Designing a minibinder against a Bacillota ATPase

The target is a histidine kinase-, DNA gyrase B-, and HSP90-like ATPase from Bacillota, possibly a single domain of it.

Target sequence: MRSEKSKIQGIVKELMSNSLNAGATEIKVQVDRGKEKTVIKVTDNGKGMDEKTLKGVLDLLNQPRRDELEDYYGGLAGDSQTASGLNIVGMLVDEAKVFSEEGKGTTVEVVRYKR

Starting binder sequence: DSEREKEEEIEREIEELAEEIKAAIEEAEEEGGGPPPPPPDLRKIIERLLSLLLELIDLFLDGGPDSFEIEFRLN

The predicted pose of the binder on its target:
Amino acid sequence: MRSEKSKIQGIVKELMSNSLNAGATEIKVQVDRGKEKTVIKVTDNGKGMDEKTLKGVLDLLNQPRRDELEDYYGGLAGDSQTASGLNIVGMLVDEAKVFSEEGKGTTVEVVRYKR
Amino acid sequence: DSEREKEEEIEREIEELAEEIKAAIEEAEEEGGGPPPPPPDLRKIIERLLSLLLELIDLFLDGGPDSFEIEFRLN
Repeated sequence: MRSEKSKIQGIVKELMSNSLNAGATEIKVQVDRGKEKTVIKVTDNGKGMDEKTLKGVLDLLNQPRRDELEDYYGGLAGDSQTASGLNIVGMLVDEAKVFSEEGKGTTVEVVRYKR
Repeated sequence: DSEREKEEEIEREIEELAEEIKAAIEEAEEEGGGPPPPPPDLRKIIERLLSLLLELIDLFLDGGPDSFEIEFRLN
């Protein structure tokens, strides 16, 4: 069974990897572990996304959280070449917001409630 | 303690990588002079940067504050 720390670590890894792959030269990672929820926010100045891509990313990130897959978190996240990193993040979080504009960069904010 | 020493070492390595990239960019923009060293392999440097930033995240998750922020900039 994976720890809550390990799940947060993997979420951050996948989001940062996406920022670097988008050509970002500036990345800010914010983590707030409260009593009721953890909020993770990653902001970058990478290439950004067009409207169609953004819609697809939002759909992936806002899929239902899947507690039954949490035990795979470390393996799948560490091996993102075999699976979409944003799909993995979507399965681990309860809520997601994405703000992105082509040429400006991207901000992803995800929320994971403690259960 | 040793966690603080690890954090400081990781931050130092991040700063060294950032300065190496900055120097390579500045040399590419300058005219003349002797031959500069070859630019670093940016893909490998980016992969190492990701690894170091993740190590720093791990240290904060293990024993750091409940809320934290890490910022990386090349410029």

Every structure and outcome here is a computed prediction, and no binding was measured.

What does L74->T do, in the loop at the binder's end? Result: predicted binding is essentially unchanged, and the starting sequence remains the working design. Threonine gives up leucine's packing against target T25 but keeps the backbone hydrogen bond to it, suggesting that this packing is dispensable.

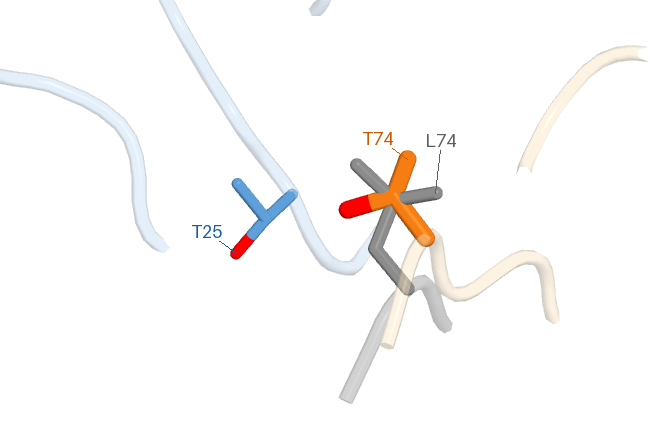
L74->T beside target T25, with the old side chain gray, the new one orange and target residues blue. Here and below, any dashes link polar atoms that lie close in one sampled model; only those that persist from model to model count as bonds in the text.

What if D62->Q, in the binder's second helix, is combined with F68->W and E69->Y in its strand? Result: predicted binding is weaker. Originally, D62 forms a salt bridge with target K5, F68 lies against target V31, and E69 hydrogen-bonds to target Q30. The mutant cannot be placed on the target with confidence, so lost charge and added bulk are only possible causes.

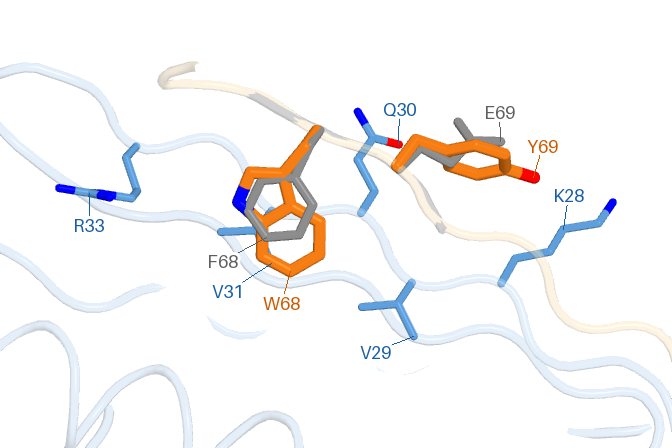
F68->W and E69->Y with target K28, V29, Q30, V31 and R33.

How does L61->T fare, near the end of the second helix? Result: it is expected to hurt. Leucine nestles among target K5, I8, Q9 and R33, whereas threonine makes no lasting contact. The binder shifts, and its L53 and I57 leave target M16 and V12. A longer hydrophobic side chain seems to anchor this end of the helix.

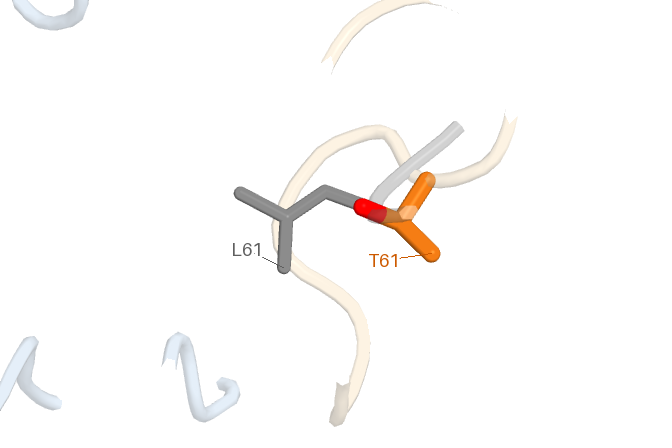
L61->T, with the old binder overlaid on the new pose and no target residue near enough to draw.

What about shortening an acid in the strand, with E69->D? Result: the computed effect is neutral, and the working design stays. Aspartate still rests against target K28 and Q30, trading the hydrogen bond to Q30 for a salt bridge with K28. One polar interaction may offset the other.

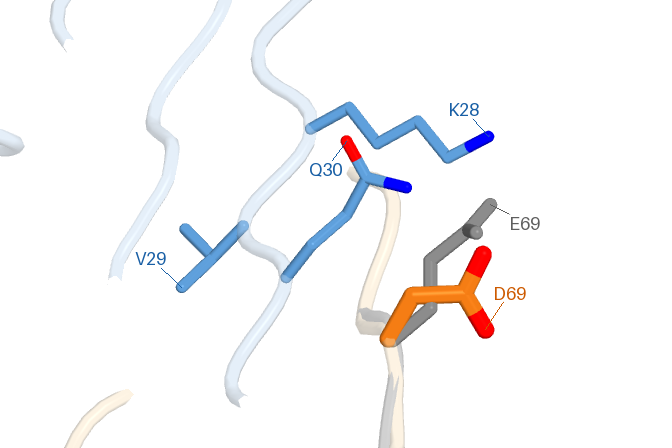
E69->D with target K28, V29 and Q30.

What happens with L50->I and D58->G in the helix, plus I70->F in the strand? Result: predicted binding is stronger, and this mutant becomes the working design. I50 retains contact with target M16 and L20 but lets go of S17. G58 lacks the aspartate's hydrogen bond to target Q9, while F70 keeps the backbone pairing with target V29. Binder L54 now reaches target Q9 and V12, so the helix may have reseated, but no single substitution can take the credit.

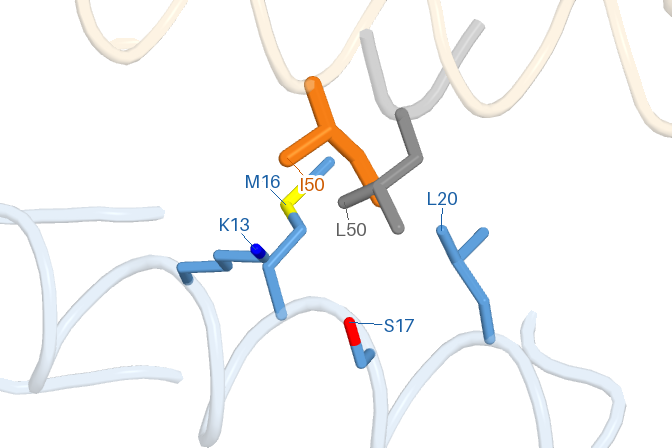
L50->I with target K13, M16, S17 and L20.

What does L54->A do, in the middle of that helix? Result: it is computed to be favorable and is carried forward. Leucine touches target Q9, V12 and K13; alanine keeps the K13 contact and a backbone hydrogen bond to Q9. Binder I50 gains target K13 and S17, and binder L53 gains V12. The smaller side chain probably lets its neighbors settle against the target's helix.

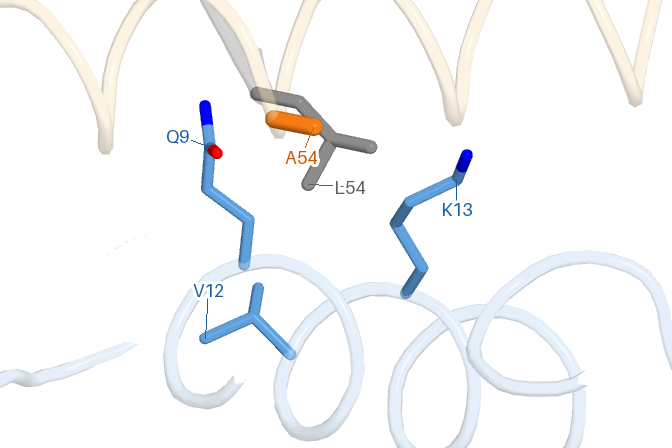
L54->A with target Q9, V12 and K13.

How do F60->D in the helix, D66->N in the following loop and F68->I in the strand fare together? Result: predicted binding is much weaker. N66 and I68 preserve their predecessors' contacts with target R33 and V31, respectively. F60, however, lies against both, and aspartate holds neither. Binder L53 and I57 also lose target V12. Replacing a hydrophobic ring with a charge is the likeliest cause, though it is not tested alone.

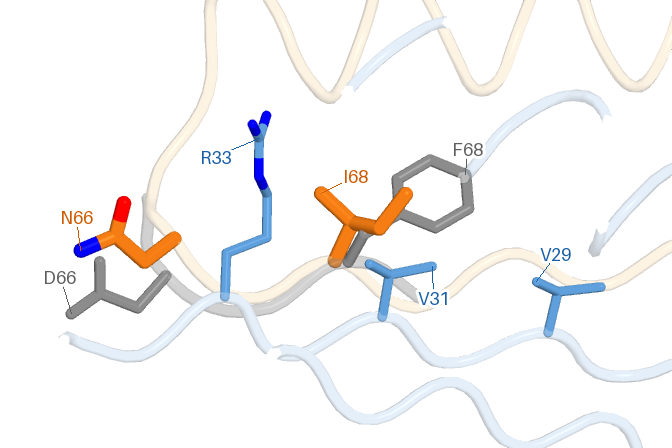
F68->I and D66->N with target V29, V31 and R33.

What if E55->D in the helix accompanies E69->D? Result: the pair is expected to hurt. Position 55 only grazes target Q9 either way. E69 has a salt bridge with target K28 in this working design, which D69 loses, and binder F72 parts from target L20 and I27. Since E69->D alone was neutral earlier, its effect may depend on the surroundings, or E55->D may be responsible.

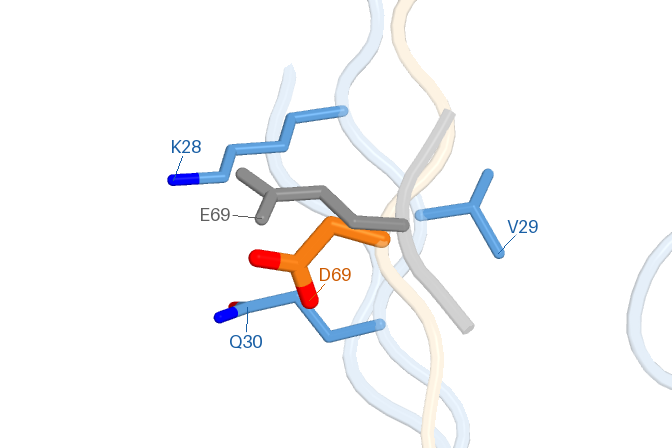
E69->D with target K28, V29 and Q30.

What does N75->G do at the binder's last residue? Result: predicted binding weakens. Asparagine only brushes target T25 and E26, and glycine only T25, so the local contacts explain little. Farther away, binder L53, I57 and F70 lose their packing on target V12, Q9 and V29, respectively.

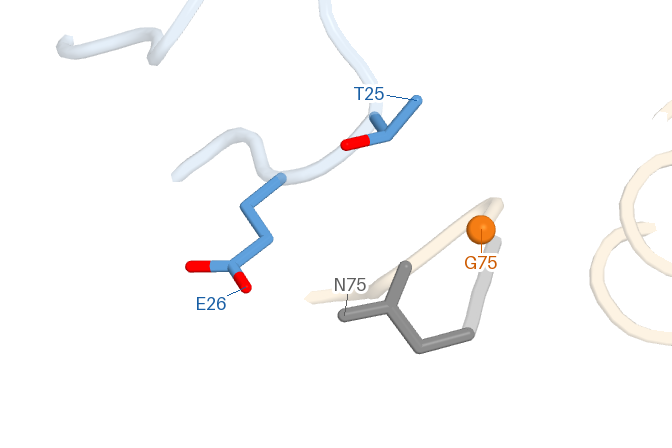
N75->G with target T25 and E26.

And L74->E, next door? Result: this is computed to be unfavorable. Glutamate keeps both the backbone hydrogen bond and the packing with target T25, so lost contact is not the explanation. As threonine was tolerated, the trouble may be a negative charge near target E26.

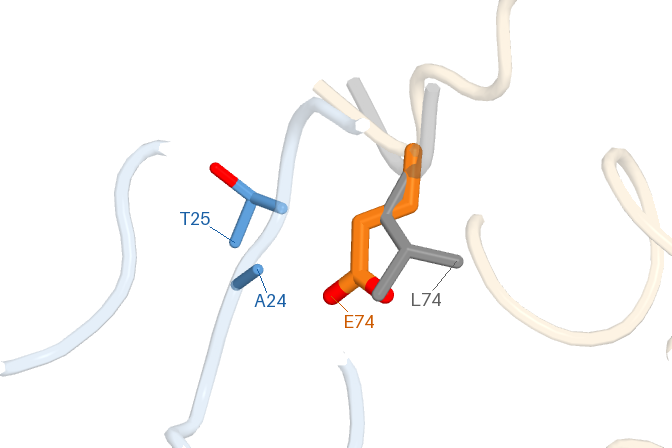
L74->E with target A24 and T25.

What comes of I46->E in the helix together with F72->I in the strand? Result: the pair is expected to help, and it enters the working design. E46 rests against target L20, which isoleucine scarcely reached. I72 keeps target M16 and the backbone pairing with I27, but gives up the ring's packing on L20 and I27. Binder I50 gains target M16, and binder N75 gains T25. Repacking around M16 and L20 may account for the gain, though the substitutions cannot be separated.

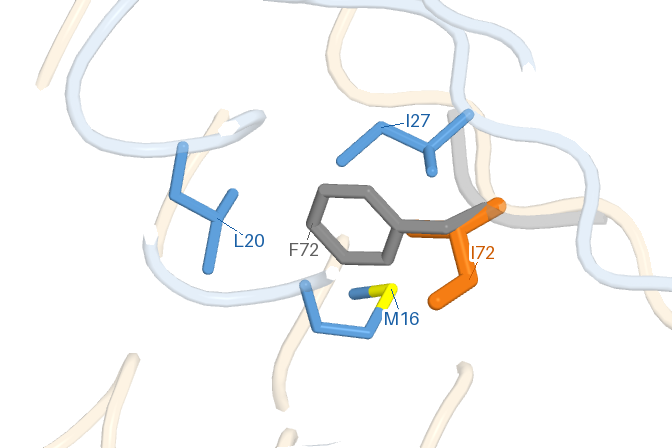
F72->I with target M16, L20 and I27.

How does the binder take S51->T and L53->S in the helix, with F70->Y in the strand? Result: predicted binding is weaker. Position 51 still hardly meets target K13, and Y70 keeps the backbone pairing with target V29. S53 retains target M16 but loses V12, and binder I72 loses M16. Hydroxyl groups at 53 and 70 may suit this hydrophobic stretch poorly.

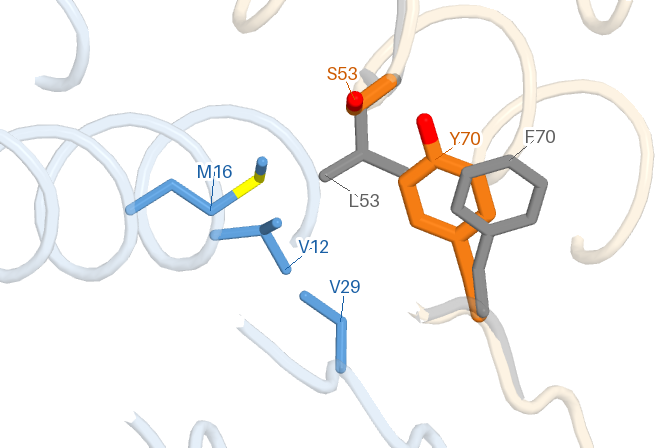
F70->Y and L53->S with target V12, M16 and V29.

What does N75->K do at the end of the chain? Result: it is expected to hurt considerably. Asparagine now hydrogen-bonds to target T25 and E26, whereas lysine just skims T25 and forms no salt bridge with E26. At the far end of the interface, binder F60 loses target V31 and R33. Given the glycine outcome too, asparagine may help seat the strand, although the distant changes are hard to explain.

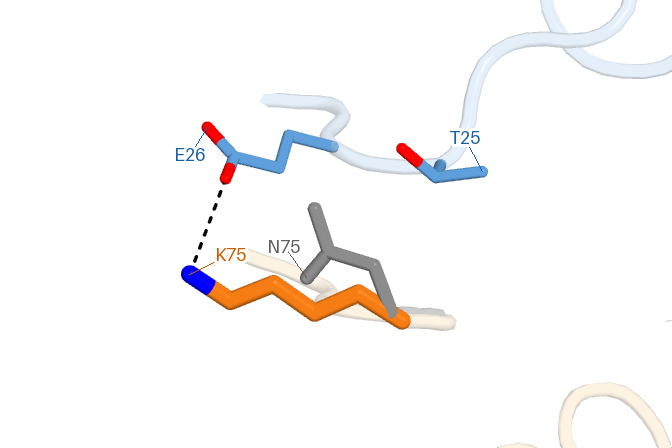
N75->K with target T25 and E26.

What about F60->M in the helix with E69->V in the strand? Result: the combination is computed to be unfavorable. Methionine loses the ring's contact with target V31 and hardly reaches R33. Valine still touches target K28 and Q30 but cannot form glutamate's salt bridge with K28. Either loss could matter.

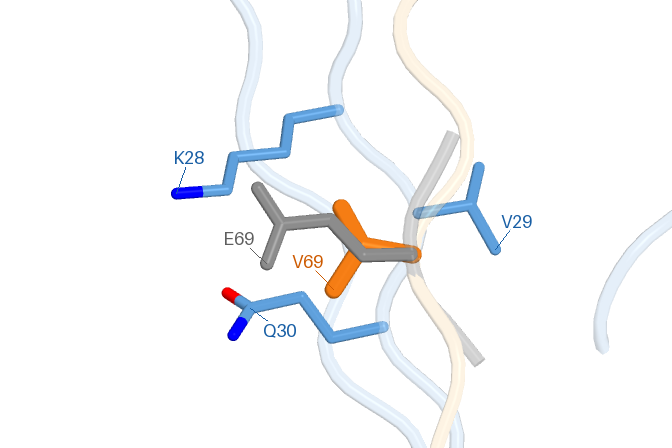
E69->V with target K28, V29 and Q30.

What does G63->S do, in the loop between helix and strand? Result: predicted binding is weaker. Glycine's backbone hydrogen-bonds to target R33; serine makes no stable contact, and binder F60 also loses target V31 and R33. Glycine can adopt backbone angles that other residues find costly, which this turn may require.

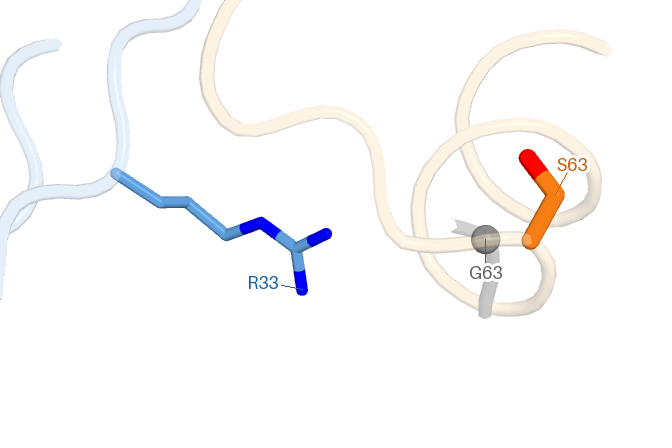
G63->S with target R33.

What if the strand takes both S67->T and E71->T? Result: predicted binding hardly moves, and neither is kept. T67 hydrogen-bonds to target D32, which serine only grazed. T71 lies against target E26 without glutamate's like-charge repulsion. Binder N75 loses its hydrogen bond to E26, however, perhaps cancelling these gains.

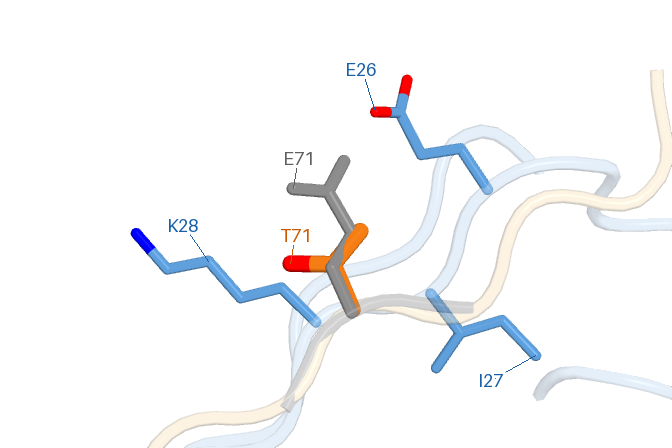
E71->T with target E26, I27 and K28.

How do L53->V in the helix and D66->P in the loop fare? Result: they are expected to make little difference, and the working design stands. Proline keeps the backbone bond to target R33, and binder G64 takes over G63's bond to it. V53 holds target M16 but loses V12, and binder I72 loses M16. The mutant with S53 lost these same contacts, so their loss alone probably does not explain its weaker predicted binding.

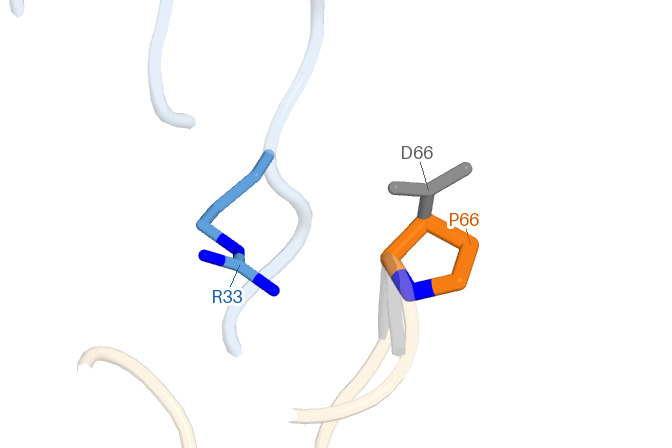
D66->P with target R33.

What follows from L53->H in the helix, G63->N in the loop and F70->M in the strand? Result: together they are computed to be unfavorable. H53 keeps target M16 but not V12, while M70 adds packing on target V29. N63 loses glycine's bond to target R33, and binder F60 leaves target V31, although binder D66 gains a salt bridge with R33. The resemblance to G63->S points to the loop without proving it responsible.

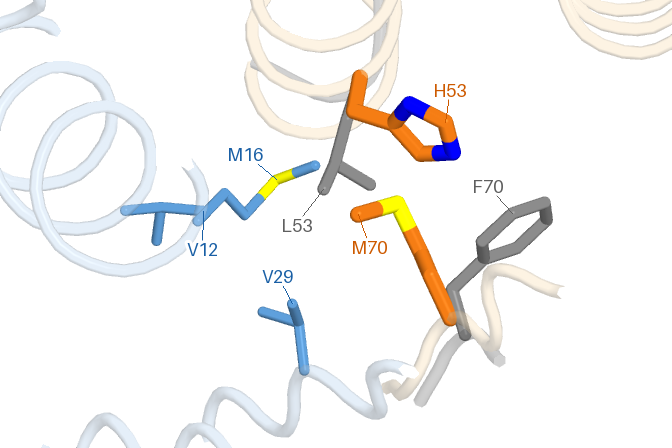
F70->M and L53->H with target V12, M16 and V29.

The best design overall carries I46->E, L50->I, L54->A, D58->G, I70->F and F72->I. Its predicted binding is much stronger than that of the starting binder, and its interface is modelled with confidence.

Final binder sequence: DSEREKEEEIEREIEELAEEIKAAIEEAEEEGGGPPPPPPDLRKIEERLISLLAELIGLFLDGGPDSFEFEIRLN

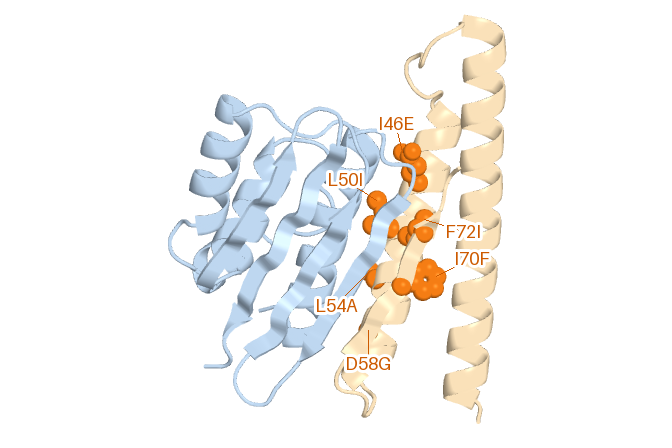
The final complex, with the target pale blue, the binder pale orange and side chains that differ from the start as orange spheres.

The predictions favor a binder that lays a helix along the target's helix from K5 to L20 and pairs a strand with target T25 to R33. On the binder's helix, they favor hydrophobic side chains at 50, 53 and 57 against target V12, M16 and L20, a small alanine at 54 facing Q9 and K13, and leucine at 61 against K5 and I8, with D62 as a charged partner for K5. Around target V31 and R33, they favor phenylalanine at 60 and glycine at 63.

The binder's strand holds largely through its backbone. The best design pairs this with hydrophobic residues at 68, 70 and 72, acidic E69 opposite target K28, basic R73 opposite target E26, and asparagine at 75 for target T25 and E26. The predictions most clearly discourage threonine at 61, serine at 63, glutamate at 74, and glycine or lysine at 75. Replacing F60 or putting a polar residue at 53 also looks unfavorable, though these were tried only alongside other substitutions.